The starting design is a nanobody (VHH) modelled against strands and a neighbouring helix of a DUF7264 domain-containing protein from Rhodococcus.

Target sequence: MADALNDTKKIVRPLELTRGEDFQLIVRPQSGLFQTGTTARIDFFTDPDAGSVTASWSASVSTAQAVWKVESEVADLVKVGTAYLLYFSFPGSPRIDFCRAYGNVVRAQPRSKIS

Starting design: QVQLQESGGGLVQAGGSLTLSCAVSGLIDRIFYMGWFRQAPGKEREFVAAILKVSGKTYYTDSVKGRFTISRDNAKNTVFLQMNSLKPEDTAVYYCAASLIYSADLYRPEGLYQYWGQGTQVTVSS

Co-folded model of the target and the binder:
């Protein structure tokens, strides 16, 4: 169901990470351009007891797109099954925050140990 | 939740060296970046150096490249700034900072960092 104010759709999907590879995600506005001052982040909830954020990845945001580039050493820290929320925060008084996507981390099974 | 304590500041002659230390405690496992910033009198606080905890990758502002080295002792939870070939323009209060937010491109702005030390004065005389 799209958000009524700016026609933003929430996406329920797994966040696919591949062990040993850098992660890259590009998100474009559904219409027009991002306002100057827009920020975006992916928050992770890796504590089994918590609704609290345990890791956060900030995007580089231009008017055309939001880009996450995450080195494999950072991305590999996130466990399979970790819940995530992808947020945009738009400028305003007050600022308007929207969850664009949410789900859980998945990745291909690492190859079996060879030894 | 993260506590930072700088040490090692002082007075040094131009061309000399100092090593700054930053002891880190609290939620250390959540830290992505440790950084050093400095603020000269009448100026805005500026980025000096950063280190990405997981990889040890380092970053420097242009004016200190080749003279300053950021390093980390993971066993002691301490971050260092080795400052060589000091110049009078390096005179400033130096701050240690920590970020729980990862960003590949935006580690320079002070707004990325949530935790700061009290600062240590470095004075470089002519």
């Amino acid at each position: 169901m799209a958000d009524a104010l700016n026609d933003t759709k929430k996406i329920v999907r797994p966040l696919e990470l591949t062990r040993g590879e850098d992660f890259q995600l590009i998100v474009r506005p559904q219409s027009g351009l991002f306002q100057t001052g827009t920020t975006a982040r992916i928050d992770f909830f890796t504590d089994p007891d918590a609704g609290s954020v345990t890791a956060s990845w900030s995007a580089s945001v231009s008017t055309a797109q939001a880009v996450w580039k995450v080195e494999s050493e950072v991305a590999d820290l996130v466990k399979v099954g970790t819940a995530y929320l992808l947020y945009f925060s738009f400028p305003g008084s007050p600022r308007i925050d929207f969850c664009r996507a949410y789900g859980n981390v998945v990745r291909a099974q690492p190859r079996s140990k060879i030894s | 939740q993260v506590q930072l304590q700088e040490s090692g500041g002082g007075l040094v002659q131009a061309g000399g060296s100092l090593t700054l230390s930053c002891a880190v405690s609290g939620l250390i496992d959540r830290i992505f970046y440790m950084g050093w910033f400095r603020q000269a009198p009448g100026k805005e606080r500026e980025f000096v150096a950063a280190i990405l905890k997981v990889s040890g990758k380092t970053y420097y502002t242009d004016s200190v490249k080749g003279r300053f080295t950021i390093s980390r002792d993971n066993a002691k939870n301490t971050v260092f700034l080795q400052m060589n070939s000091l110049k009078p323009e390096d005179t400033a209060v130096y701050y240690c900072a920590a970020s729980l937010i990862y960003s590949a491109d935006l580690y320079r702005p002070e707004g990325l960092y949530q935790y700061w030390g009290q600062g240590t004065q470095v004075t470089v005389s002519s």

Every structure and binding outcome here is computed, and nothing has been measured. Numbering runs sequentially along each chain and follows no antibody scheme.

In the binder's CDR3, Tyr102 pairs its backbone with target Ser56 and Ser58, rests against Trp57, Val70 and Val74, and hydrogen-bonds to the backbone of Glu71. Binder Ala104 touches target Lys69. From CDR2, Leu52 sits on target Val74, Val54 covers the helix at Glu73, Val74 and Leu77, and Lys57 forms a salt bridge with Glu71. From CDR1, Phe32 lies against target Ala55 and Val74, and Arg30 hydrogen-bonds to the backbone of Val53 and Thr54.

## Variant 1: Y59R and I101T

Bottom line on Y59R with I101T: poorer predicted binding. Binder Tyr59 only grazes target Glu71, and the arginine replacing it finds no lasting partner. Thr101, like the isoleucine before it, just brushes target Ser56 and Ser58. Such marginal contacts do little to explain the decline. The starting design remains the current lead.

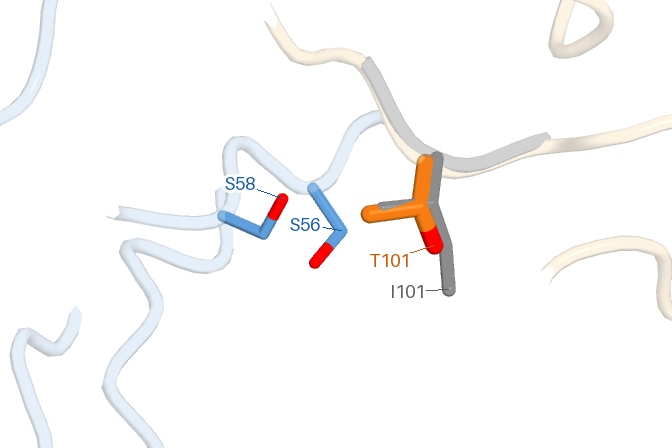
I101T beside target Ser56 and Ser58, with the old side chain in gray, the new one in orange and target residues in blue. Only one of the repeated predictions is pictured each time, with dashes for its possible hydrogen bonds; the description keeps to bonds found in a majority of the models.

## Variant 2: L52W and L100Y

My guess from the prediction is that L52W with L100Y greatly weakens binding. In the current lead, Leu52 rests on target Val74 and Leu100 skims Ser56. With both enlarged to aromatics, the binder cannot be placed reliably, so crowding is plausible but cannot be checked. Neither edit is kept.

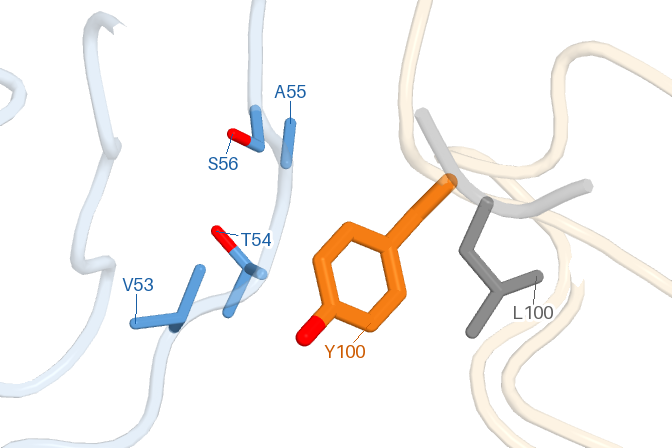
L100Y with target Val53, Thr54, Ala55 and Ser56.

## Variant 3: A104Y and P109E

Where A104Y and P109E are made, this binder's predicted affinity climbs steeply. In CDR3, Ala104 reaches only target Lys69, whereas Tyr104 lies against both Lys69 and Ser60. Position 109 makes no lasting contact before or after. The ring's wider coverage is the likelier cause, though replacing proline could also alter the loop. Binder Arg30 stops leaning on target Thr54, and binder Val54 leaves Val74. Both edits are carried forward in the new current lead.

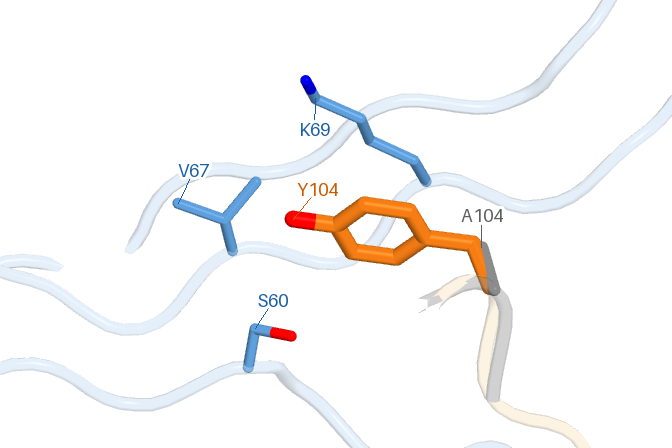
A104Y with target Ser60, Val67 and Lys69.

## Variant 4: L52F and D105R

With L52F and D105R in place, the modelled binder appears to fall far short of the current lead. The edits replace the leucine on target Val74 and an aspartate that hydrogen-bonds to target Ser60. Both new side chains are bulkier, and the second reverses a charge. No dependable binding arrangement emerges, so either could be responsible. Both are dropped.

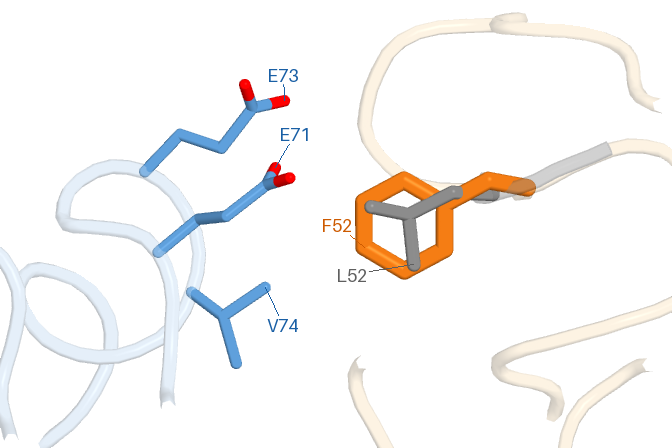
L52F with target Glu71, Glu73 and Val74.

## Variant 5: L52N and Y104A

Predicted binding after L52N and Y104A is far worse than that of the current lead. Polar Asn52 only brushes target Glu71 and Val74, where leucine sits firmly on the valine. Ala104 keeps target Lys69 but gives up Ser60. Binder Val54 regains Val74, which apparently cannot make up for thinner packing at both edited sites. The current lead stands.

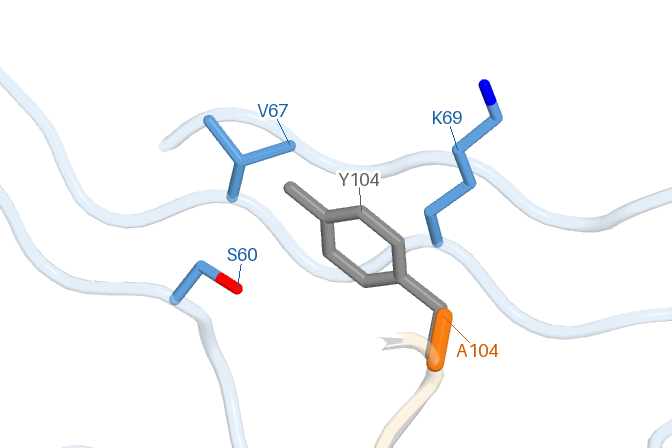
Y104A with target Ser60, Val67 and Lys69.

## Variant 6: V54I and Y104G

Bottom line on V54I with Y104G: much poorer computed binding. Although larger than valine, binder Ile54 keeps target Leu77 and loses Glu73. Gly104, with no side chain, loses target Ser60 and hardly meets Lys69, and it may also loosen CDR3. Neither edit goes forward.

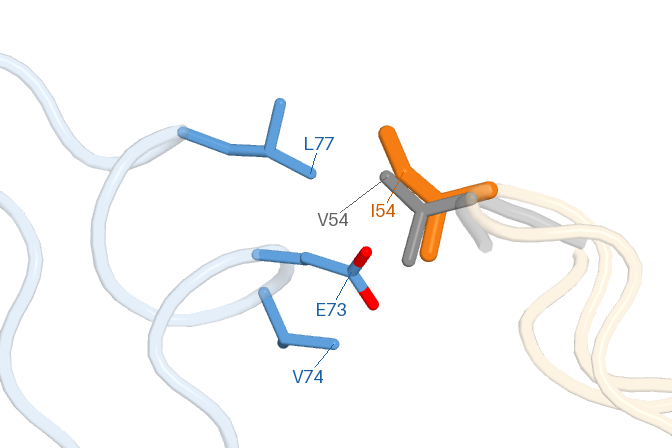
V54I with target Glu73, Val74 and Leu77.

## Variant 7: Y59H and Y102V

My guess from the model is that Y59H with Y102V severely weakens binding. Binder Tyr59 has only a glancing contact with target Glu71. Tyr102 is far more engaged, lying against target Trp57, Val70 and Val74 and hydrogen-bonding to Glu71. Valine has neither its reach nor its hydroxyl, which makes Y102V the main suspect, but the variant's placement is too uncertain to show new contacts. It is set aside.

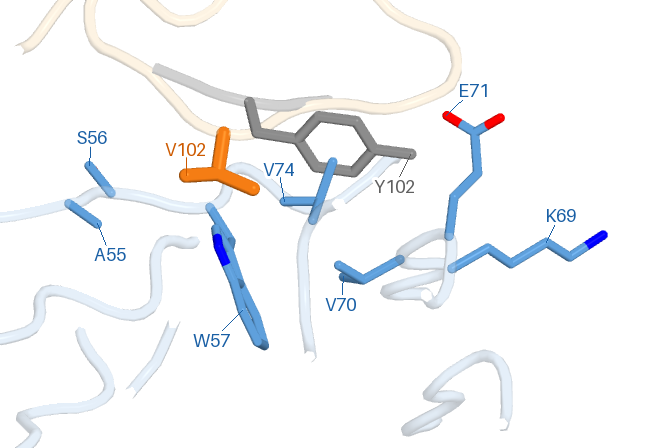
Y102V laid onto the earlier design's pose, with target residues including Trp57, Val70, Glu71 and Val74.

## Variant 8: V54S and S103R

Where V54S and S103R are made, modelled affinity drops sharply. Binder Ser54 only skims the helix where valine presses on target Glu73 and Leu77. Ser103 scarcely reaches target Ser58, while Arg103 stretches along Ser58, Ala59 and Ser60, hydrogen-bonding to Ser60 and the Ala59 backbone.

Its CDR3 neighbours lose their hold, however: Ile101 leaves target Ser56, and Tyr104 and Asp105 both leave Ser60. New contacts from binder Arg30 to target Thr54 and binder Ser55 to target Glu73 seem not to compensate. The current lead is unchanged.

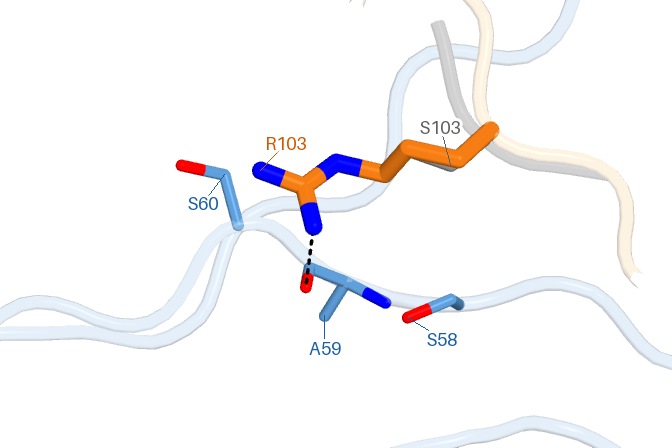
S103R with target Ser58, Ala59 and Ser60.

## Variant 9: K57L and L100I

With K57L and L100I in place, the binder is predicted to underperform the current lead. Binder Lys57 pairs its positive charge with target Glu71, which neutral leucine merely grazes. Position 100 touches target Ser56 lightly either way, so the lost salt bridge is the more probable cause. Both edits are discarded.

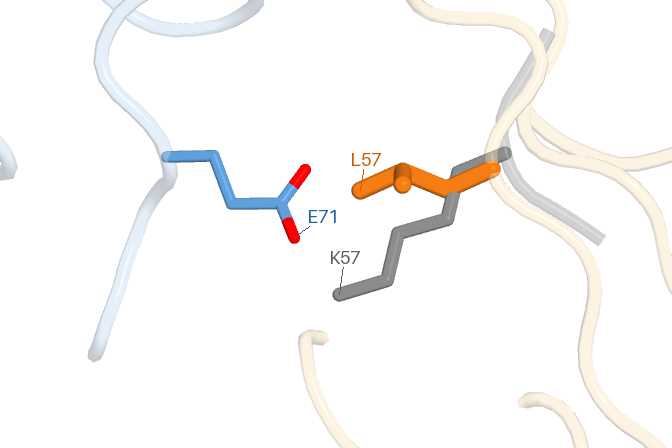
K57L with target Glu71.

## Variant 10: Y59V and Y102F

Computed binding after Y59V and Y102F is much worse than that of the current lead. Binder Val59 loses the faint contact with target Glu71. Phe102 still pairs with the backbone of target Ser56 and Ser58 and lies on Val70 and Val74, but the Trp57 contact and the hydrogen bonds to Glu71 disappear, and the binder shifts. The tyrosine hydroxyl may help seat the ring, though Y59V could contribute too. Neither edit is kept.

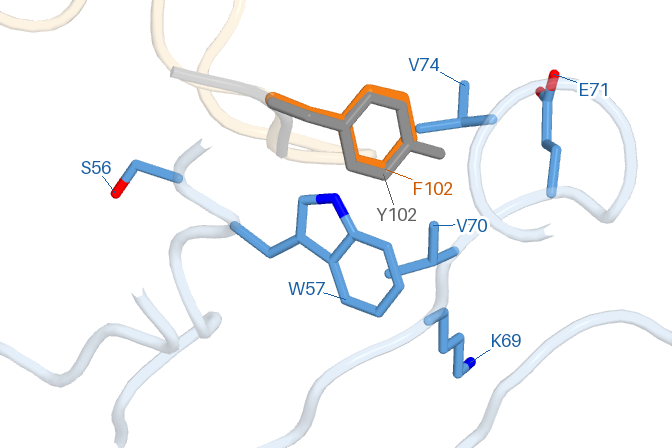
Y102F with target Ser56, Trp57, Lys69, Val70, Glu71 and Val74.

## Variant 11: R30Y and S103R

Bottom line on R30Y with S103R: far poorer predicted binding. Binder Tyr30 trades arginine's hydrogen bond to the target Val53 backbone for contact with Thr54. Arg103 again runs along target Ser58 to Ser60 and forms hydrogen bonds there, while binder Ile101 comes off Ser56 and Ser58 and Tyr104 comes off Ser60. In CDR2, Val54 gains target Val74 and Ser55 gains Glu73. As in variant 8, the long arginine seems to make its contacts at its neighbours' expense. The current lead stays.

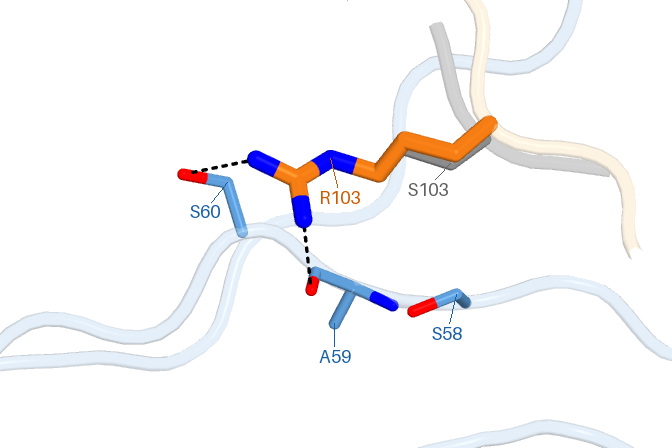
S103R beside target Ser58, Ala59 and Ser60.

## Variant 12: Y59R and I101T

My guess from the prediction is that Y59R with I101T strengthens binding. Where binder Tyr59 only grazes target Glu71, Arg59 now forms a salt bridge with it. Thr101 keeps isoleucine's contact with target Ser56 and Ser58, and its hydroxyl may suit that polar surface. Binder Val54 regains target Val74, Ser55 meets Glu73, and Tyr104 exchanges Ser60 for Glu71.

The same pair fares worse in variant 1, where the salt bridge does not form. The backgrounds differ only by A104Y and P109E, which perhaps seat the binder so that Arg59 can reach. Y59R and I101T both join the current lead.

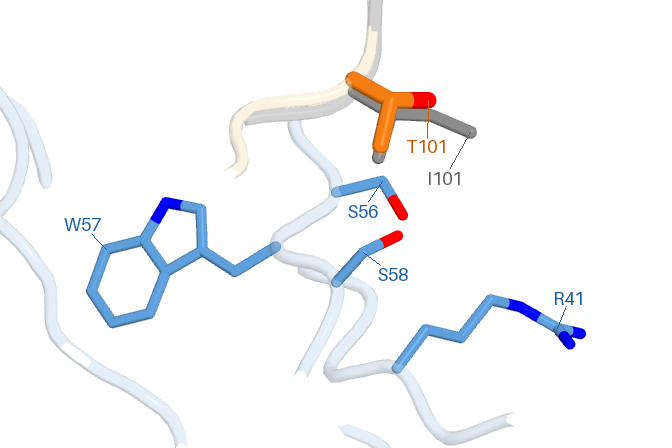
I101T with target Arg41, Ser56, Trp57 and Ser58.

## Variant 13: Y102N and L106K

Where Y102N and L106K are made, expected affinity falls a long way. Binder Leu106 only brushes target Ala59 and Ser60, whereas Tyr102 lies between strand and helix. Asparagine can form hydrogen bonds but probably cannot replace a ring against target Trp57, Val70 and Val74. The model offers no trustworthy placement to confirm this. The edits are dropped.

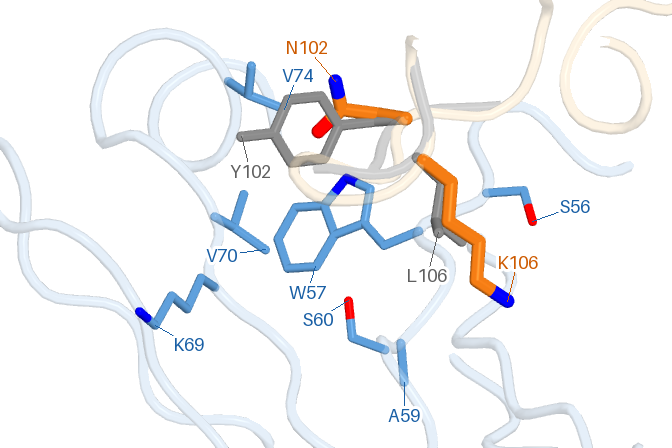
Y102N and L106K laid onto the earlier design's pose, with target residues including Trp57, Ala59, Ser60, Val70 and Val74.

## Variant 14: Y104G and E109D

With Y104G and E109D in place, the modelled binder appears to trail the current lead by a wide margin. Binder Tyr104 lies against target Lys69 and Glu71, and glycine retains only a trace of the Lys69 contact. CDR2 suffers too, with Val54 leaving target Glu73 and Val74 and Ser55 leaving Glu73. Position 109 stays acidic and without a lasting partner, so the missing ring is the likelier cause. Neither edit goes forward.

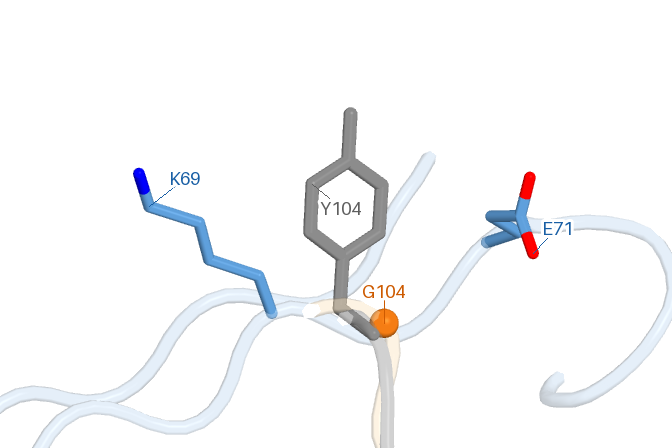
Y104G with target Lys69 and Glu71.

## Variant 15: L52N and V54I

Predicted binding after L52N and V54I is worse than that of the current lead. Binder Asn52 swaps leucine's contact with target Val74 for a hydrogen bond to Glu71. Ile54 covers target Glu73, Val74 and Leu77 just as valine does, and binder Lys57 adds packing against Glu71. The new hydrogen bond seems a poor exchange for hydrophobic cover on Val74. The current lead is retained.

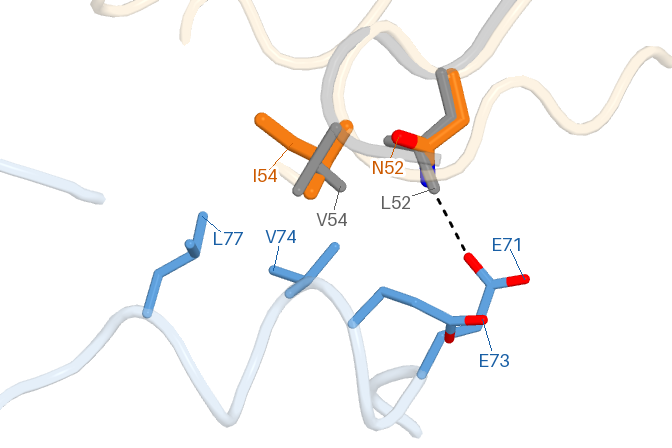
V54I and L52N with target Glu71, Glu73, Val74 and Leu77.

## Variant 16: R30S and F32Q

Bottom line on R30S with F32Q: much poorer modelled binding. In CDR1, the short Ser30 loses the hydrogen bond to the target Val53 backbone. Gln32 only skims target Thr54 and Ala55, where phenylalanine covers Ala55 and Val74. Binder Val54 also loses target Glu73. Binder Thr101 gains hydrogen bonds to target Ser56 and Ser58, but these apparently cannot replace CDR1's contribution. Both edits are discarded.

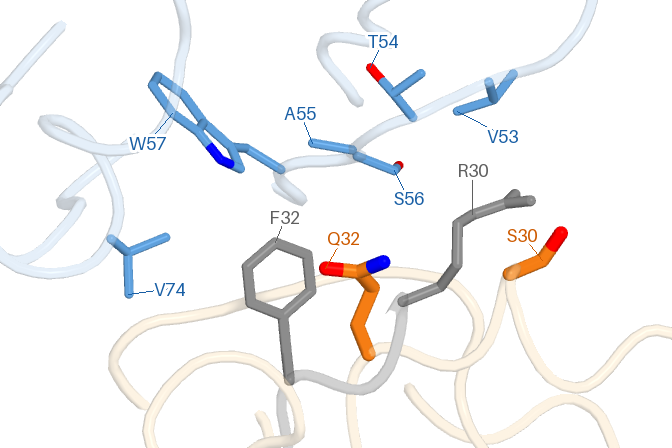
F32Q and R30S with target Val53, Thr54, Ala55, Ser56, Trp57 and Val74.

## The final design

The best design overall is variant 12, which carries Y59R, I101T, A104Y and P109E. It is predicted to bind far better than the start, and its interface is modelled with confidence.

Final sequence: QVQLQESGGGLVQAGGSLTLSCAVSGLIDRIFYMGWFRQAPGKEREFVAAILKVSGKTRYTDSVKGRFTISRDNAKNTVFLQMNSLKPEDTAVYYCAASLTYSYDLYREEGLYQYWGQGTQVTVSS

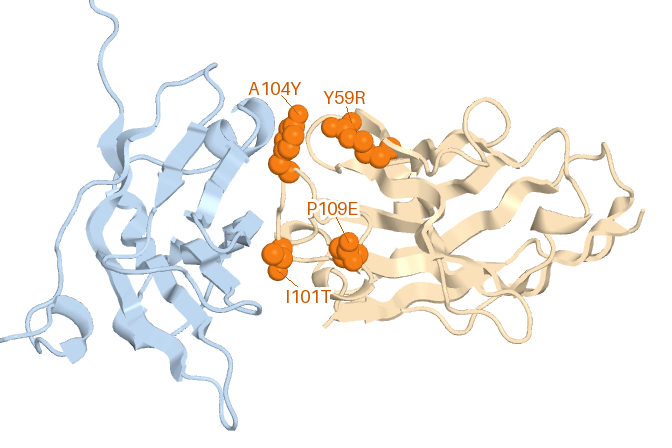
The whole final complex, with the target in pale blue, the binder in pale orange and the side chains that differ from the start as orange spheres.

## What this target wants

Because the edits come in pairs, preferences at single positions are inferences. The predictions favor tyrosine at binder position 102, pairing its backbone with target Ser56 and Ser58, covering Trp57, Val70 and Val74, and hydrogen-bonding to Glu71. They also favor a large side chain such as tyrosine at 104, lying against target Lys69, with Asp105 bonded to target Ser60.

Around target Val74 and Leu77, the predictions favor the hydrophobic set of binder Phe32, Leu52 and Val54. Target Glu71 and Glu73 are best met with positive charge, from binder Lys57 and, once A104Y and P109E are present, from Arg59 (introduced with Thr101). Binder Arg30 provides a long hydrogen-bond donor for the target Val53 backbone.

The predictions disfavor variants that replace Tyr102, shrink Tyr104, remove the charge at 57, put an aromatic at 52, or make 32, 52 or 54 polar. They also disfavor arginine at 103, whose new contacts come with losses along the rest of CDR3.